The target is a multidrug MFS transporter from Bacilli, possibly a single domain of it: MIFVTVGTHEQQFNRLIMEIDQLKANGRIDDEVFIQTGYSDYEPKHCQWTKFVSFDEMTNYIEKSRIVITHGGPASFLSVLEKHKSPIVVPRKFEFDEHVNNHQFDFAKRIQERGYGIYLVDDIKDLSETIKNFSDTNEDFVSNNTQFIDQFKIIIKDLMRSK

The starting design is an 80-residue minibinder: DNPIAYALGKAAAEAINKFSPEDVKKFFERMRGLVPLADLVFLVGIRNAVEKYVLPELREEIEKRMDSLVNYKQEVILNQ

A model of the two together, with the target as the first chain:
Amino acid sequence: MIFVTVGTHEQQFNRLIMEIDQLKANGRIDDEVFIQTGYSDYEPKHCQWTKFVSFDEMTNYIEKSRIVITHGGPASFLSVLEKHKSPIVVPRKFEFDEHVNNHQFDFAKRIQERGYGIYLVDDIKDLSETIKNFSDTNEDFVSNNTQFIDQFKIIIKDLMRSK
Amino acid sequence: DNPIAYALGKAAAEAINKFSPEDVKKFFERMRGLVPLADLVFLVGIRNAVEKYVLPELREEIEKRMDSLVNYKQEVILNQ
Repeated sequence: MIFVTVGTHEQQFNRLIMEIDQLKANGRIDDEVFIQTGYSDYEPKHCQWTKFVSFDEMTNYIEKSRIVITHGGPASFLSVLEKHKSPIVVPRKFEFDEHVNNHQFDFAKRIQERGYGIYLVDDIKDLSETIKNFSDTNEDFVSNNTQFIDQFKIIIKDLMRSK
Repeated sequence: DNPIAYALGKAAAEAINKFSPEDVKKFFERMRGLVPLADLVFLVGIRNAVEKYVLPELREEIEKRMDSLVNYKQEVILNQ
């Protein structure tokens, strides 16, 4: 299945929801599609949807989906990366009255430049091809946290003391 | 999820559940100094495990403090 989340931001993100619904309607997407629409007013005609999901439901959809498509909120796409999956990230844009600024694109681009396996979609017209050519690039993502882990353990030990 | 991040987050929550308010403050002050050393996604994994295992009466405060650490890491990345 494909899971799509637009987050819980109060501004509309119908541009993403409508594009996914159209791609499903015209046969460009064969997968079952589930869309978390948030505060957006468009009601999909060819996809399953709900406004909001619980944290556990979100986790389950991320884990079971072949493709996860998120808005550009860091909490959303980092959650997908934390599950060792490559999100397709579609940033909300100021020019479409979807966000107060373009920080979603800027941060997502920095994360991509750091070597995190995200598919950053700037132009919505590229979404269809990005879905078609999707390959999960994060299955083997490795980071070095050794120094952090060692210092973290020292902090815990110091504050707990031997009691 | 990352098994090491999960184990560290769970251990931190179990310690936090026993800390005085002063020790909670000290813990998060020291953690902030370590944030630049952590991978961002690894830190998110730790936050998720901490929030899962802290006592319900602590959850709102600890969620705010953990989110502050994750946000600080995002700022460090942007300022490089």

All structures here are predictions, and changes in binding reflect a model's assessment of them rather than measurements.

The binder's first three helices gather around a hydrophobic stretch of target helix running from F148 to M160. Binder F27, M31, L34 and F42 lie against it, while binder R30 forms a salt bridge with target D158. The start of helix 3 also meets target L78, E82 and Y116, and helix 4 reaches target F107, R110 and R114. Each mutant is made from, and compared with, the best design so far, called the parent.

## Mutant 1

L8->I/I46->F improves predicted binding. In helix 1, binder I8 keeps target F152 and exchanges I149 and K153 for F148. In helix 3, F46 meets target F148 and F152, as isoleucine did. Binder L34 and L43 gain contacts with this aromatic pair, so closer packing around it may explain the gain, though neither mutation is tested alone. This mutant becomes the parent.

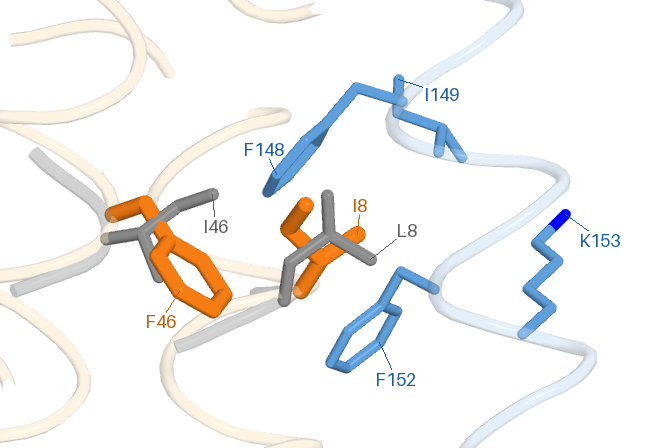
L8->I/I46->F, with old side chains in gray, new ones in orange, and target F148, I149, F152 and K153 in blue. The close-ups each come from a single predicted structure, whose polar contacts are dashed; the description keeps to bonds found in a majority of the models.

## Mutant 2

F19->Y/R30->F is far inferior by the score. Binder F30 still lies against target I155 but cannot pair with D158. In the binder's loop, Y19 trades target M160 for K163, and binder K26 leaves target L159. The missing salt bridge is a plausible cause, although the tyrosine may contribute.

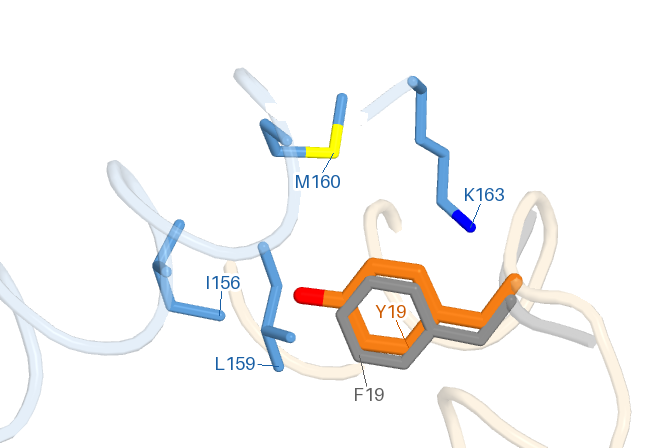
F19->Y beside target I156, L159, M160 and K163.

## Mutant 3

With D39->I/V44->M, the design is much less likely to bind, by the model. It cannot be placed reliably, so its contacts are unknown. In the parent, D39 hydrogen-bonds to target Y116, which an isoleucine side chain cannot do. Methionine may also crowd the space V44 occupies against target L78 and E82.

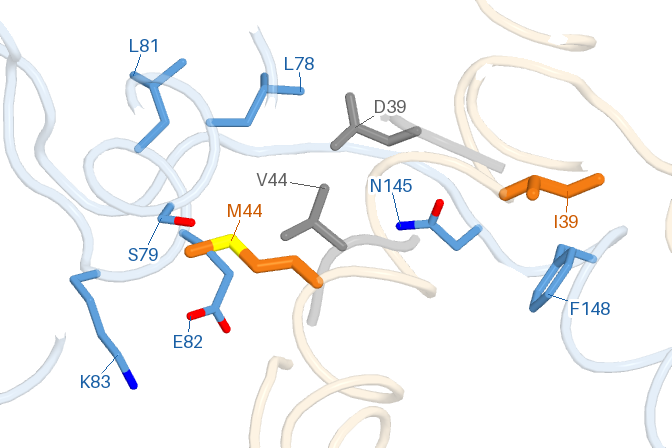
D39->I/V44->M laid onto the parent's pose, near target L78, E82, N145 and F148.

## Mutant 4

Predicted binding is sharply reduced for R30->I/F46->Y, and no dependable pose emerges. Isoleucine removes the charge that paired with target D158. Tyrosine adds a hydroxyl where the parent meets target F148 and F152, a nonpolar setting in which it could be costly to bury.

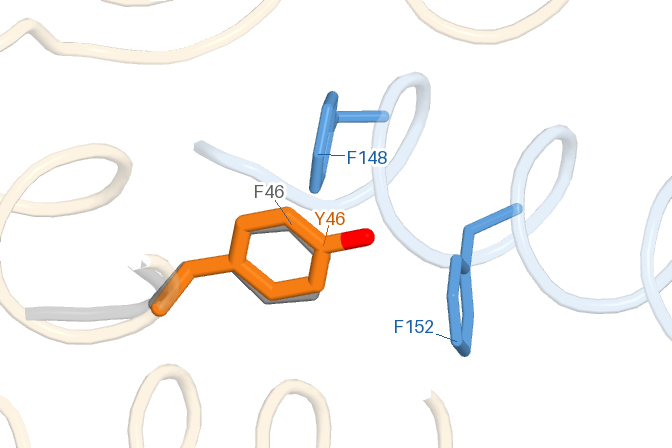
F46->Y overlaid on the parent's pose, with target F148 and F152.

## Mutant 5

L34->I/F42->A greatly reduces predicted binding. Binder I34 keeps all of leucine's partners. A42, however, only grazes target S143, whereas the phenylalanine covered N145, F148 and I149. Losing that ring looks the likelier cause. Binder D1 also loses its salt bridge to target K83.

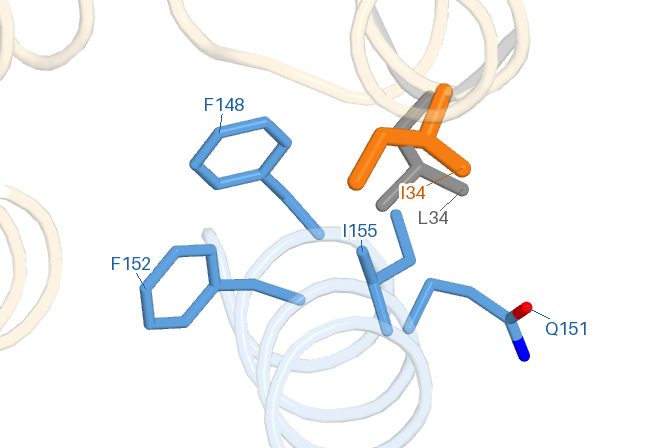
L34->I among target F148, Q151, F152 and I155.

## Mutant 6

By the score, F46->I/Q74->K is far inferior to the parent. Binder I46 retains target F148 but not F152. In helix 4, K74 leaves target P74 and F107 for a salt bridge with E82, and binder I77 comes away from target R114. The new charge pair may draw helix 4 out of a more favorable position.

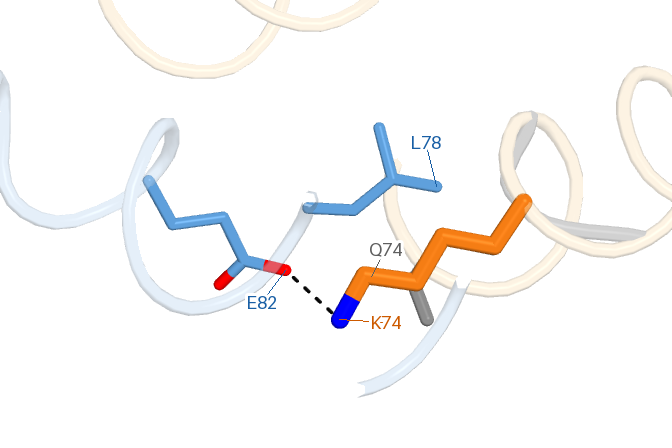
Q74->K near target L78 and E82, with the parent laid onto the mutant's pose.

## Mutant 7

The model rates K26->L/D39->K/F46->I much less likely to bind and finds no trustworthy placement for it. The parent uses these positions to touch target L159, Y116 and the F148/F152 pair, respectively. Reversing the charge at binder position 39 may disrupt the loop's hydrogen bonds, but the three effects cannot be separated.

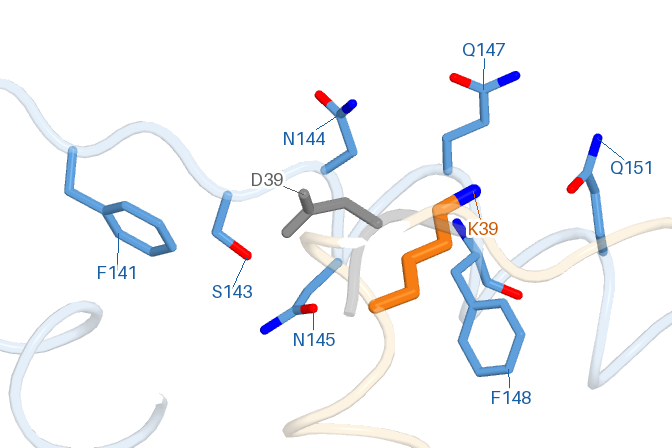
D39->K with target S143, N144, N145 and F148.

## Mutant 8

Y6->D/R30->A/L34->I leaves predicted binding greatly reduced. Binder Y6 only brushed target E82 and K83, D6 has no stable partner, and I34 preserves its position's contacts. A30 still touches target I155 but gives up the bridge to D158, and binder D1 loses its links to target K83 and H84. These polar losses may outweigh the small packing gains elsewhere.

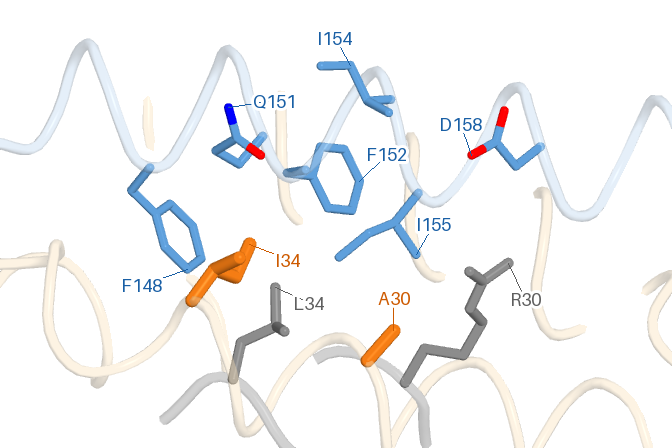
R30->A/L34->I facing target F148, F152, I155 and D158.

## Mutant 9

Y6->Q/L40->V/V44->L is inferior by the score. Binder Q6 makes no lasting contact. V40 and L44 both stay on target L78, but L44 loses target E82, and binder F46 loses target F148. Resizing these side chains may unsettle the seating of helix 3.

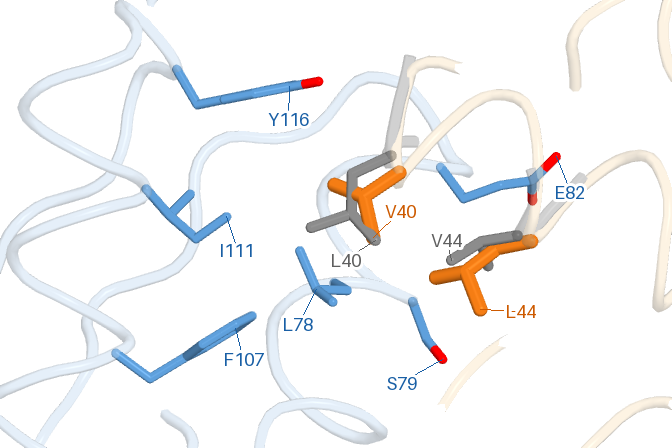
L40->V/V44->L around target L78, S79, E82 and I111.

## Mutant 10

K26->M/R30->V makes binding far less likely, by the model, and leaves the pose uncertain. Methionine could in principle replace lysine's packing against target L159, but valine offers nothing to the charge of target D158. This again suggests that the arginine matters.

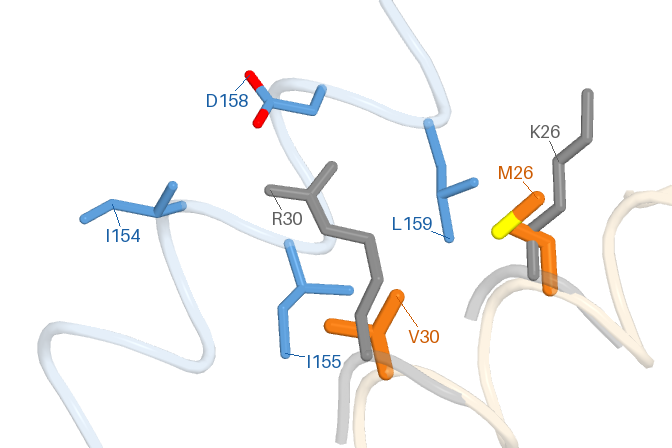
K26->M/R30->V alongside target I154, I155, D158 and L159.

## Mutant 11

F19->A/Q74->E reduces predicted binding. Binder E74 keeps glutamine's contacts with target P74 and F107. The small A19 holds target L159 but no longer reaches M160, and binder K26 also loses L159. New hydrogen bonds from binder S20 and D23 to target S162 apparently do not compensate for the thinner hydrophobic cover.

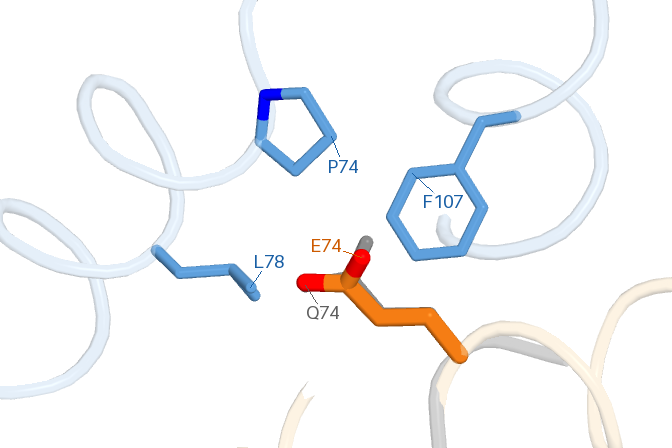
Q74->E next to target P74, L78 and F107.

## Mutant 12

For A38->L/L78->D, predicted binding is heavily reduced, with no reliable structure of the complex. In the parent, A38 rests against target F148, where leucine may not fit. Binder L78 lies on target F107, an aromatic surface poorly suited to aspartate.

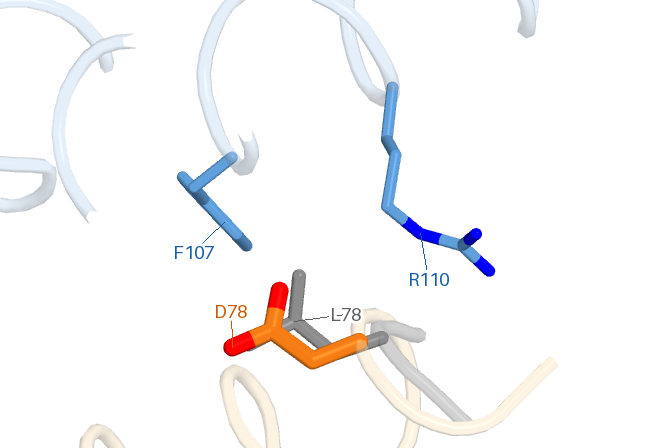
Binder L78->D beside target F107 and R110.

## Mutant 13

Y6->H/Q74->V comes out far inferior by the score. Binder H6 has no consistent target partner, and the shorter V74 keeps target F107 while losing target P74. These modest contact changes do not explain so large a drop.

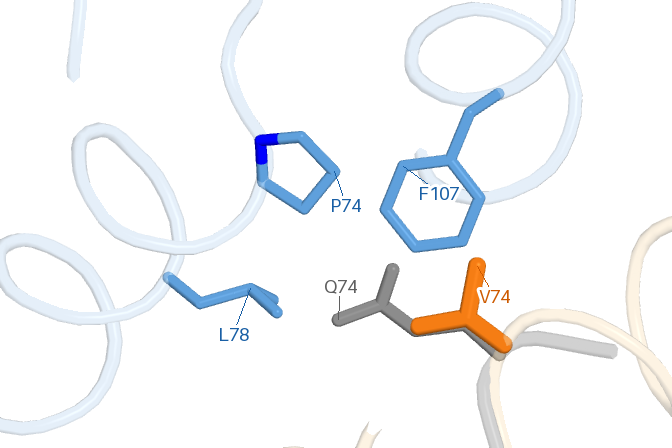
Q74->V with target P74, L78 and F107.

## Mutant 14

L34->I/L40->P/F46->I is superior by the score. Binder I34 keeps the same partners, and I46 holds target F148 while losing F152. At the start of helix 3, where proline is generally well tolerated, P40 touches target I111 and R114 as well as L78. Binder D39 gains a salt bridge with target R114, and binder V44 shifts from target E82 to S79.

The new contacts point to the proline, though no mutant isolates it. I34 and I46 both appeared in inferior mutants, so a poor combination need not rule out its individual mutations. This mutant becomes the parent.

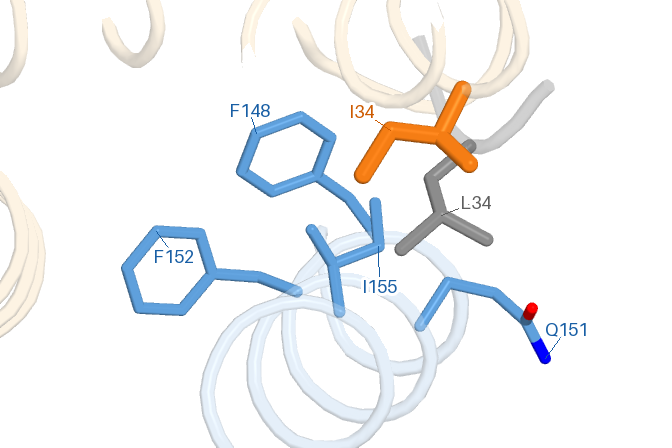
L34->I against target F148, Q151, F152 and I155.

## Mutant 15

D1->Y/F42->Q/R47->Y strongly reduces predicted binding, and the model cannot settle on a pose. Replacing binder D1 removes the charge paired with target K83, while Q42 puts a polar group where a ring covered target F148 and I149. Binder R47 only skimmed target F55, A75 and S79, so its part is unclear.

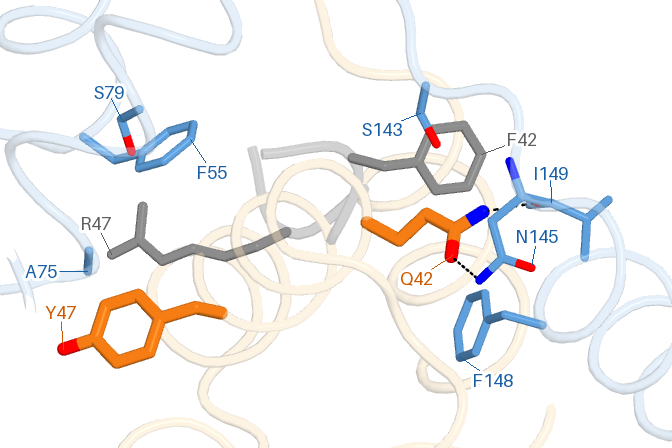
F42->Q/R47->Y near target F55, S79, N145, F148 and I149.

## The resulting design

Mutant 14 is the best overall, with predicted binding greatly improved over the start and a confidently modelled interface. It carries L8->I/L34->I/L40->P, position 46 having returned to isoleucine.

Its sequence is: DNPIAYAIGKAAAEAINKFSPEDVKKFFERMRGIVPLADPVFLVGIRNAVEKYVLPELREEIEKRMDSLVNYKQEVILNQ

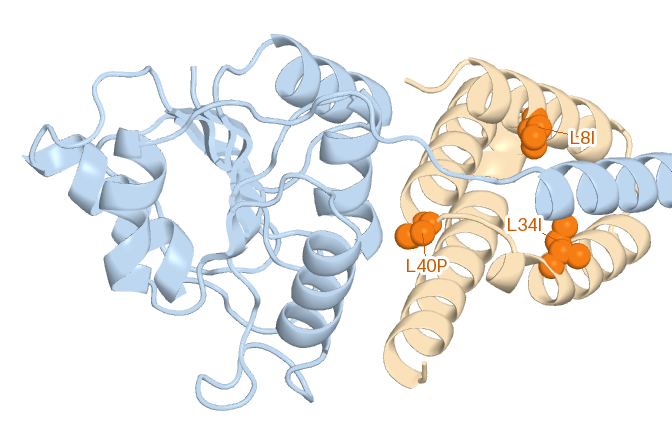
The final complex, with the target in pale blue, the binder in pale orange, and side chains that differ from the start as orange spheres.

## What the target wants

The predictions favor broad hydrophobic cover of the target helix from F148 to M160. Binder F19, F27 and F42 supply aromatic rings, and I8, M31, I34 and I46 fill in around target F148 and F152. Favored designs have leucine or isoleucine at binder position 34, and isoleucine or phenylalanine at 46.

Around this core, the model prefers binder R30 opposite target D158, and D1 near target K83. It also favors a small A38 followed by D39 and P40, placing the aspartate by target R114 and Y116, along with a compact V44. On helix 4, it prefers neutral Q74 and hydrophobic L78 against target F107.

Since every mutant combines mutations, the cautions are inferences. The predictions argue against removing the charge at binder position 30 or 39, shrinking the phenylalanines at 19 and 42 or making them more polar, enlarging 38 or 44, and placing a charge at 74 or 78.